# An antibody interface on a YlbF family regulator

The binder covers a largely helical surface of its target, a YlbF family regulator, where hydrophobic side chains lie among polar and charged ones. It is an antibody Fv with a heavy chain (HC) and a light chain (LC), each numbered sequentially. Residues without a chain label belong to the target.

Target sequence: MNLLEDNSAVMGKTRDLCETIANDSYYREVFQKVEKFLGDDEARLSYQSVHESGQALNQKQQSGLQLSDSEIAEFEGARTQLLNNPIASDFMQAQETLDALQSSVSRMVGMTLELGRVPTPEDIAQASGGGCCGGEGGGGGCGC

Starting design: VH: QITLKESGPTLVKPTQTLTLTCTVSGFSLTKHFVHWIRQPPGKALEWLGVIDGSGKTGYNAAFMSRLTITKDNSKNQVVLTMNNMDPVDTATYYCARSDFLSLRFDYWGQGTLVTVSS VL: DIQMTQSPSSLSASVGDRVTITCKASQDIYKYLAWYQQKPGKAPKLLIYDATSLQTGVPDRFSGSGYGTDFTFTISSLQPEDIATYFCQQYLFLVTTFGQGTKLEIK

Predicted structure:
């Protein structure tokens, strides 16, 4: 598969999109939440603590050992403390927002390549389905 | 938009090695976990293992000696290798996504039936 | 491993009925329980997580309750499209286990 040249029209518009994202007032606030997290020791250490505790307990389970009630309670406490930290909570929400943006852009591009035309709002709505109102994988009776 | 799709052989002979590939789209393998789960016909789901965003793995102890999970972030692929297949390993194999904080499976592949028989 | 005991194994109900399914864990799993819907030949779909939280896009006739070892899944008013097998999953930690499932049919 040949990649497009950096100076192609398609790549030019792609750079314009990236500049739009980077300069958007809403996404700039999201980026600031990420930066605030990276600069906050308590939030980062809390995040790291959950990750390290989880990894240690995982290693213990992988060796066939039972987890004690106190180990599980300690992990549960660390997990709760992380979720109650507003800087960490904002960071995790920011990550979800950025993932949603990336998914939306990828879907638009992917559908264009598949259809050979720009998808309509109805095309996008149908492709994102499987949920509410009758997709085979949907939870029935969602009332949409 | 977020999709996972399993691919690989649908028929495997006893003692052979199964290799299944989960191809993902709409999310990053560096930020999300991908799990392998199987379901023998008419039976409960069985969790097999996971690969996290950094590439570290965890396995169900019952299968750990036979399983390897690897990934290629640039290809959006997660690969399950399961050695020494037996007829009892006949099942539909799924890949599914979770995050590091909560290990429930918000997106699943459609599944692929793997039959192990002579 | 944490054992999940789900009951009943099968259930027959009429449209409009209230349906209740239970899961018991062999040890305290706090709130870390999910409920899934699986239609024949399809992958499971997440309905409820953290015992009581409704996944985005899931109708509010589905609900969950419980904490610790005893958990309940409820469909407040059964709809024809709710025919499926329902599973619980404990995810207290990395190694996860599932209930055996409840096959729900319409009378």
């Amino acid at each position: 598969m040949n990649l497009l040249e950096d100076n192609s029209a398609v790549m030019g518009k792609t750079r314009d999109l990236c500049e739009t994202i980077a300069n958007d007032s809403y996404y700039r606030e999201v980026f600031q939440k990420v930066e605030k997290f990276l600069g906050d020791d308590e939030a980062r250490l809390s995040y790291q603590s959950v990750h390290e505790s989880g990894q240690a307990l995982n290693q213990k389970q992988q060796s066939g050992l039972q987890l004690s009630d106190s180990e599980i309670a300690e992990f549960e406490g660390a997990r709760t403390q992380l979720l109650n930290n507003p800087i960490a909570s904002d960071f995790m929400q920011a990550q979800e927002t950025l993932d949603a943006l990336q998914s939306s852009v990828s879907r638009m591009v992917g559908m264009t390549l598949e259809l050979g035309r720009v998808p309509t709002p109805e095309d996008i709505a149908q492709a994102s389905g499987g949920g509410c109102c009758g997709g085979e994988g949907g939870g029935g009776g969602c009332g949409c | 938009q977020i999709t996972l799709k399993e691919s690989g052989p649908t028929l495997v002979k006893p003692t052979q090695t199964l290799t299944l590939t989960c191809t993902v789209s709409g999310f990053s393998l560096t930020k999300h976990f991908v799990h392998w789960i199987r379901q023998p016909p008419g039976k409960a789901l069985e969790w097999l293992g996971v690969i996290d965003g950094s590439g570290k793995t965890g396995y169900n102890a019952a299968f750990m000696s036979r399983l390897t999970i690897t990934k290629d972030n640039s290809k959006n692929q997660v690969v399950l290798t399961m050695n020494n297949m037996d007829p009892v390993d006949t099942a539909t194999y799924y890949c599914a996504r979770s995050d590091f904080l909560s290990l429930r499976f918000d997106y699943w592949g459609q599944g692929t039936l793997v039959t192990v028989s002579s | 491993d944490i054992q999940m005991t789900q009951s009943p194994s099968s259930l027959s109900a009429s449209v409009g009925d209230r349906v209740t399914i239970t899961c018991k864990a062999s040890q305290d799993i706090y709130k870390y329980l999910a409920w899934y819907q699986q239609k024949p030949g399809k992958a499971p779909k997440l309905l409820i997580y953290d015992a009581t939280s409704l996944q985005t896009g899931v109708p509010d006739r589905f609900s969950g309750s419980g904490y610790g070892t005893d958990f309940t899944f409820t469909i407040s008013s059964l709809q024809p499209e709710d025919i499926a097998t329902y599973f619980c999953q404990q995810y207290l930690f990395l190694v996860t286990t599932f209930g055996q499932g409840t096959k729900l049919e319409i009378k």

All structures and changes in binding described here are computed predictions, not laboratory measurements. Each mutant is made from the best design so far and compared with it.

## The light-chain loops and CDR-H3

What does LC Y30F do in CDR-L1?

Prediction: The effect is negative. LC Tyr30 rests against Glu76, but with phenylalanine the complex cannot be modelled reliably. The substitution removes only a hydroxyl, which suggests that this polar tip suits the acidic neighbour.

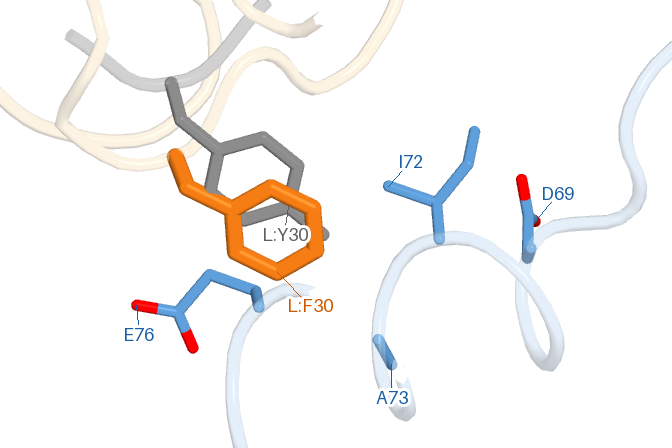
LC Y30F is shown near Asp69, Ile72, Ala73 and Glu76, with the old side chain gray, the new one orange and target residues blue. Throughout, dashed lines are the polar contacts of just the one model drawn; the text goes by what most predictions agree on, which may be fewer bonds.

How does HC S102W fare in CDR-H3?

Prediction: This mutant has a negative effect. HC Ser102 makes no consistent contact with the target, yet tryptophan leaves the binder's placement uncertain. The bulky ring may crowd the loop or the interface.

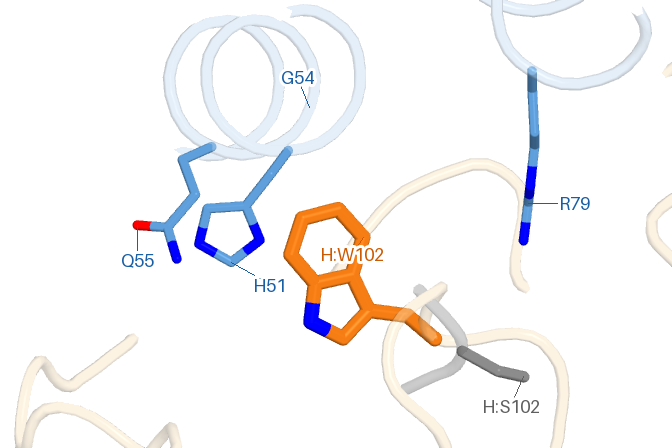
HC S102W appears with His51, Gly54, Gln55 and Arg79.

What follows from LC Y32L in CDR-L1?

Prediction: The result is negative. LC Tyr32 hydrogen-bonds to Glu76 and lies against both Glu76 and Arg79. Leucine offers neither a hydroxyl nor a flat ring, which may be why no dependable binding arrangement emerges.

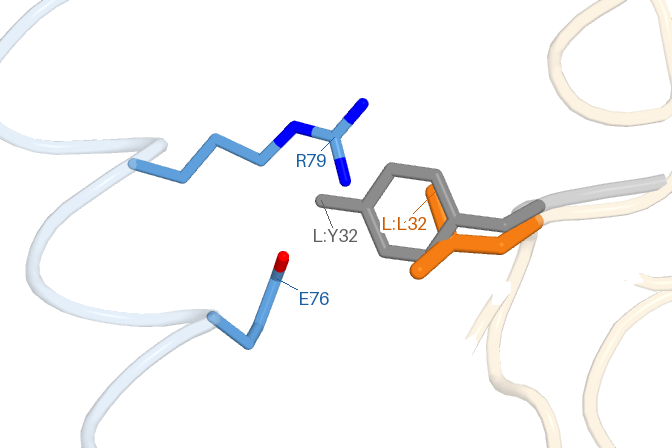
LC Y32L, laid onto the earlier design's pose, is shown beside Glu76 and Arg79.

What happens with HC S102G in CDR-H3?

Prediction: Glycine has a negative effect, and the modelled complex becomes uncertain. HC Ser102 has no stable target contact to explain this. Since both a larger and a smaller residue do worse, serine may help maintain the loop's shape.

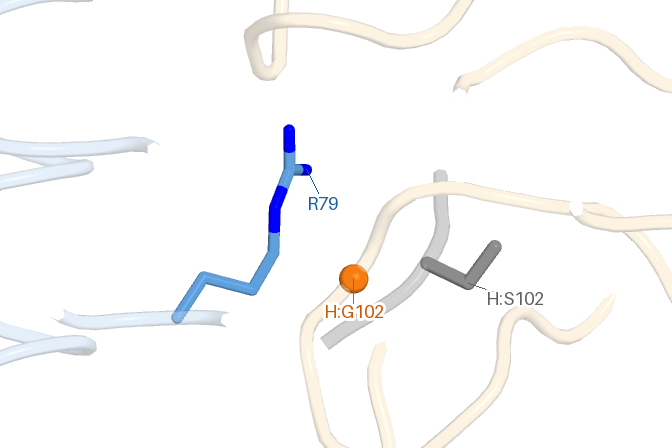
HC S102G is drawn with Arg79.

How does CDR-L3 respond to LC V95R?

Prediction: The effect is negative, so the starting design remains the best so far. LC Val95 sits against Gln61, whereas the arginine mutant cannot be positioned with confidence. A long, charged side chain may fit poorly in this space.

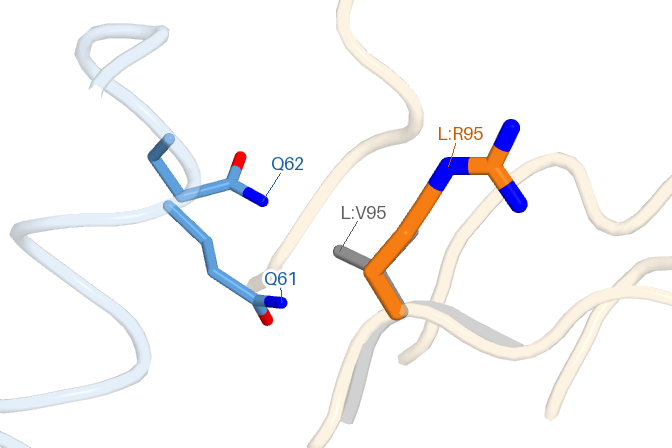
LC V95R is overlaid on the earlier design's pose, next to Gln61 and Gln62.

## The light chain around Asn58 and Glu76

What does LC F93L do in CDR-L3?

Prediction: Its effect is positive, and the substitution is carried forward. LC Phe93 touches Leu57, Asn58, Leu67 and Phe75, while leucine contacts Leu57, Gln61 and Phe75. The binder shifts, gaining backbone hydrogen bonds from LC Leu94 to Asn58 and from LC Val95 to Gln61. The smaller hydrophobic side chain probably lets the loop settle closer.

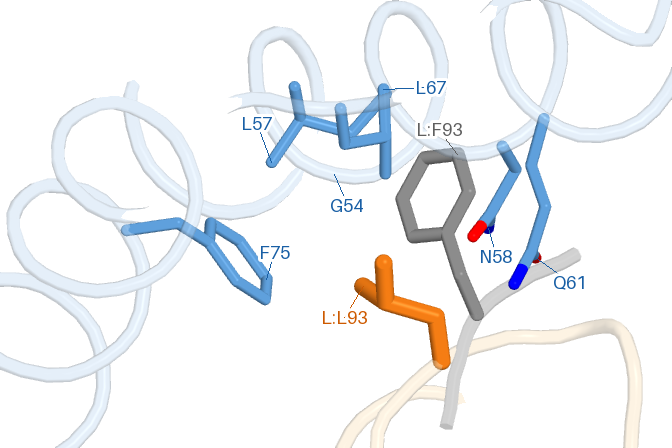
LC F93L is shown among Leu57, Asn58, Gln61, Leu67 and Phe75.

What about LC L94N, one position along?

Prediction: The effect is about neutral, and leucine stays. Asparagine preserves both the packing and the backbone hydrogen bond with Asn58, a kind of bond that needs no particular side chain. Elsewhere, HC Asp52 gains a hydrogen bond to Gln55 while LC Val95 loses its bond to Gln61, changes that may offset each other.

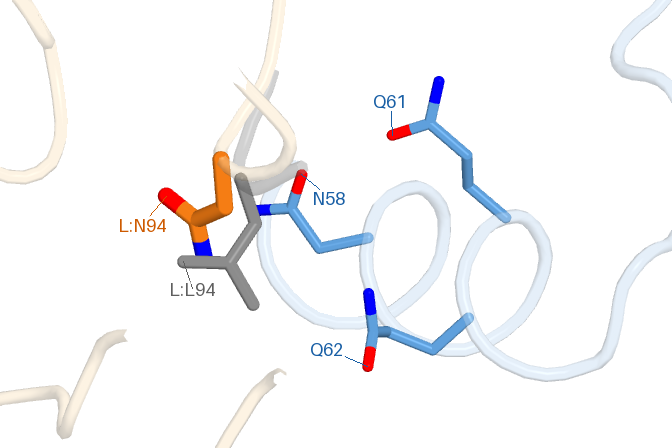
LC L94N appears beside Asn58, Gln61 and Gln62.

How does LC Y30H fare in CDR-L1?

Prediction: The outcome is negative. LC Tyr30 now lies against Ile72 and Glu76, and histidine yields no trustworthy model of the complex. Together with the phenylalanine mutant, this suggests that the site favors tyrosine's combination of ring size and hydroxyl.

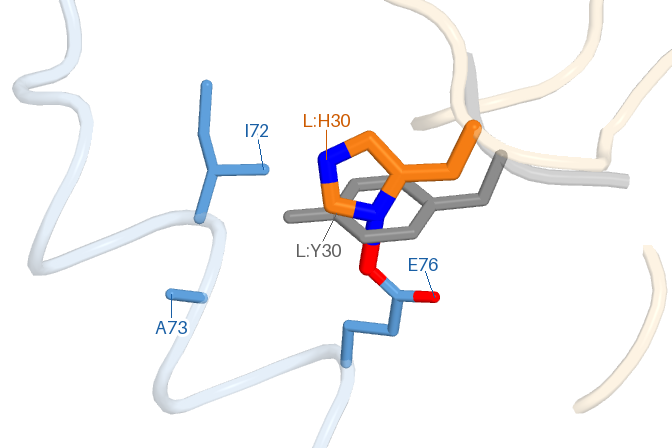
LC Y30H is drawn with Ile72, Ala73 and Glu76.

What happens with LC L94Y in CDR-L3?

Prediction: The effect is strongly positive, making this the best design so far. LC Leu94 contacts only Asn58, whereas tyrosine extends across Gly54, Gln55 and Asn58. As the binder moves, HC Asp52 and HC Ser54 form hydrogen bonds to Gln55, and HC Lys56 settles against it. These gains apparently outweigh the loss of the backbone hydrogen bonds at LC positions 94 and 95 and of the contact between LC Leu93 and Gln61.

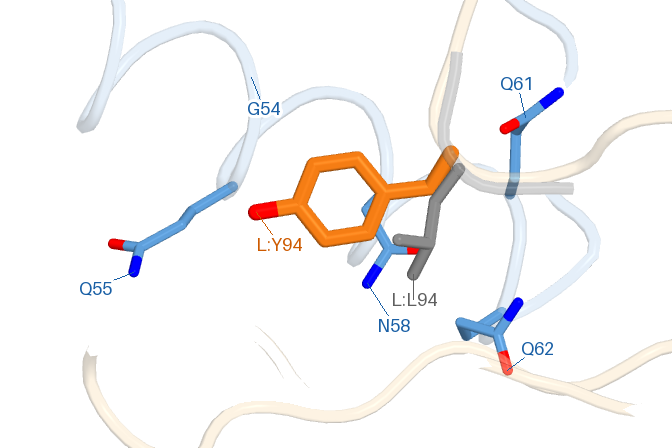
LC L94Y is shown with Gly54, Gln55, Asn58, Gln61 and Gln62.

## CDR-H2 and CDR-H1

What does HC T57D do in CDR-H2?

Prediction: Aspartate has a negative effect and is not kept. The backbone hydrogen bond to Asn58 survives, but the binder repositions. LC Leu93 trades Leu57 for Gln61, and LC Tyr94 loses Gln55, so the cost seems to arise indirectly through light-chain packing.

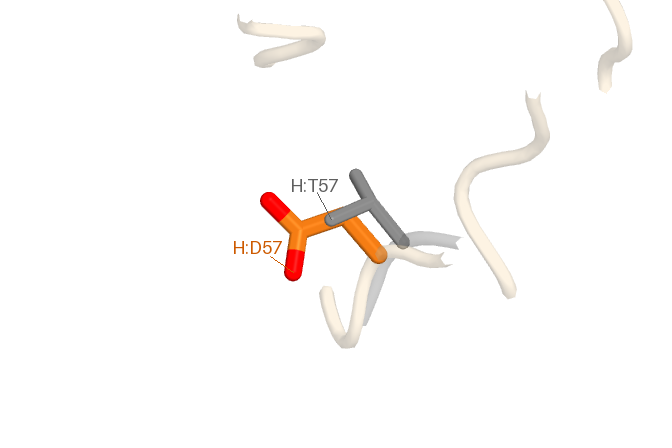
HC T57D is shown with no target residue close enough to draw.

How does CDR-H1 respond to HC K31H?

Prediction: The effect is positive, and histidine joins the best design so far. HC Lys31 forms a salt bridge with Asp99 and leans on Gln95. Histidine keeps that packing and hydrogen-bonds to both residues. Its compact polar ring may match the pair better than a flexible, charged chain does.

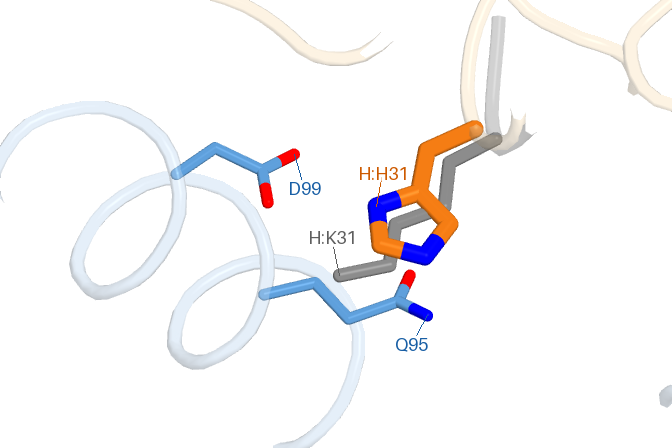
HC K31H appears with Gln95 and Asp99.

## The helical surface from Tyr47 to Asn58

What follows from LC Y94L, now that HC His31 is present?

Prediction: Returning to leucine has a negative effect. It touches Asn58 but gives up Gly54 and Gln55. The binder also shifts, separating HC Phe100 from Met92 and breaking the backbone hydrogen bond between HC Leu101 and Arg79. LC Tyr94 thus appears to help seat both chains.

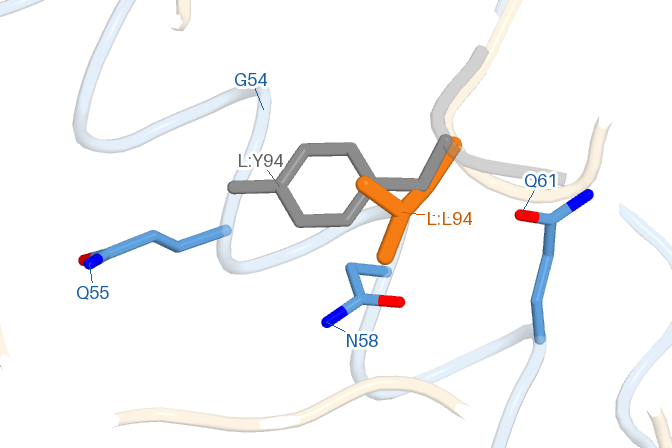
LC Y94L is drawn beside Gly54, Gln55, Asn58 and Gln61.

How does HC F100Y fare in CDR-H3?

Prediction: The result is negative. HC Phe100 nestles among Tyr47, Val50, His51, Leu82 and Met92. Tyrosine adds a hydrogen bond to Tyr47 but retains packing only with Tyr47 and Val50, and HC Leu101 loses its packing against Arg79. This largely hydrophobic pocket seems to accommodate a hydroxyl poorly.

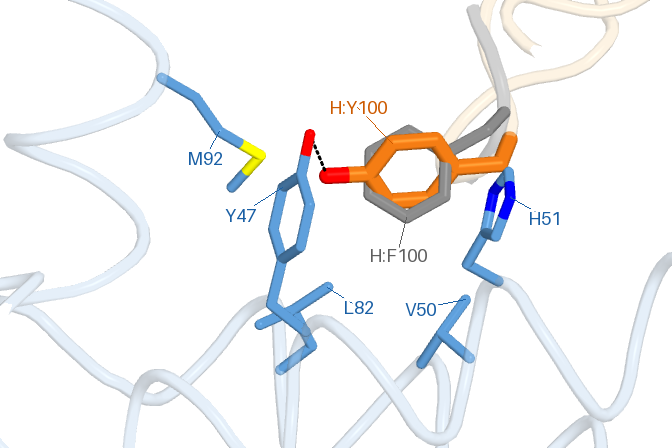
HC F100Y is shown among Tyr47, Val50, His51, Leu82 and Met92.

What does LC Y94H do in CDR-L3?

Prediction: Its effect is negative, so tyrosine stays. Histidine reaches Asn58 but misses Gly54 and Gln55, while LC Leu93 exchanges Leu57 for Gln61. Leucine and asparagine also contact only Asn58, which points to reach as tyrosine's advantage.

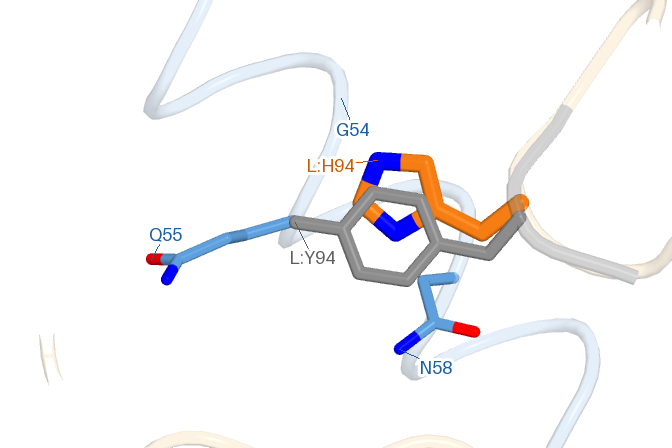
LC Y94H appears with Gly54, Gln55 and Asn58.

## Across the heavy-chain loops

What happens with HC K56N in CDR-H2?

Prediction: The effect is roughly neutral, and lysine is retained. HC Lys56 lies against Gln55, which the shorter asparagine only grazes. The binder shifts and HC Asp52 loses its hydrogen bond to Gln55, suggesting that neither contact is essential.

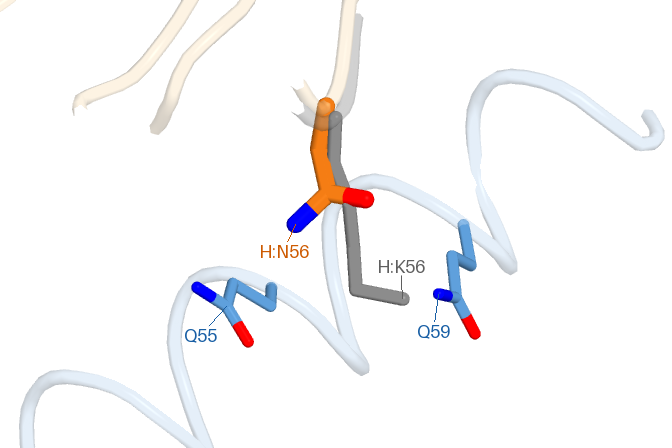
HC K56N is drawn with Gln55 and Gln59.

How does CDR-H1 respond to HC S28Y?

Prediction: This substitution is about neutral and is not carried forward. HC Ser28 just brushes Asp99, whereas tyrosine covers Asp99, Gln102 and Ser103 and hydrogen-bonds to the Ser103 backbone. However, HC His31 loses its hydrogen bond to Gln95, which may cancel the gain.

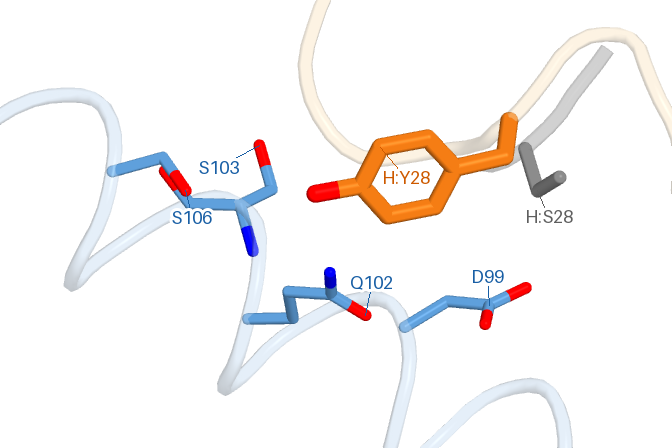
HC S28Y is shown near Asp99, Gln102, Ser103 and Ser106.

What does HC R104Y do in CDR-H3?

Prediction: An essentially neutral effect leaves the best design so far unchanged. Neither arginine nor tyrosine makes a lasting target contact, which is consistent with the tolerance for this exchange.

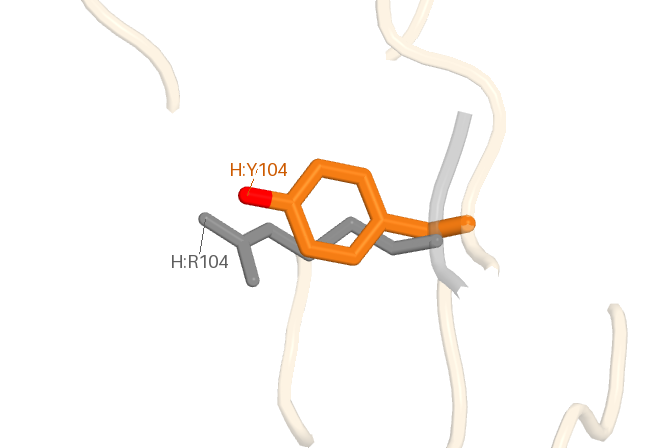
HC R104Y appears with no target residue near enough to include.

## The whole interface

The best design overall combines LC F93L, LC L94Y and HC K31H. Its modelled interface is confident, and the predicted effect relative to the start is strongly positive.

Final design: VH: QITLKESGPTLVKPTQTLTLTCTVSGFSLTHHFVHWIRQPPGKALEWLGVIDGSGKTGYNAAFMSRLTITKDNSKNQVVLTMNNMDPVDTATYYCARSDFLSLRFDYWGQGTLVTVSS VL: DIQMTQSPSSLSASVGDRVTITCKASQDIYKYLAWYQQKPGKAPKLLIYDATSLQTGVPDRFSGSGYGTDFTFTISSLQPEDIATYFCQQYLLYVTTFGQGTKLEIK

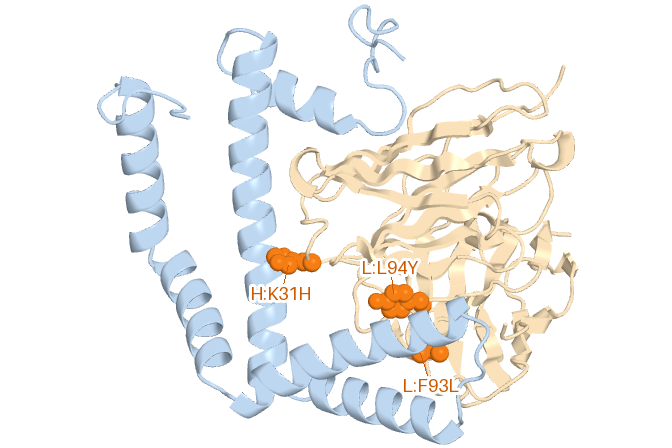
The final complex is shown with the target pale blue, the binder pale orange and the side chains that differ from the start as orange spheres.

In the light chain, the predictions favor LC Tyr94 spanning Gly54, Gln55 and Asn58, flanked by modest hydrophobic side chains: LC Leu93 against Leu57 and Phe75, and LC Val95 against Gln61. Beside Glu76, they favor keeping both LC Tyr30 and LC Tyr32.

In the heavy chain, HC Phe100 and HC Leu101 cover the modelled hydrophobic patch around Val50, Leu82, Leu83 and Met92, while HC His31 supplies hydrogen bonds to Gln95 and Asp99. HC Ser102 is preferred to either glycine or tryptophan.

The predictions argue against shortening LC Tyr94, adding a hydroxyl to HC Phe100, or placing phenylalanine at LC 93, arginine at LC 95 or aspartate at HC 57. Overall, they favor side chains that fit their own patch while letting both chains stay seated on the target.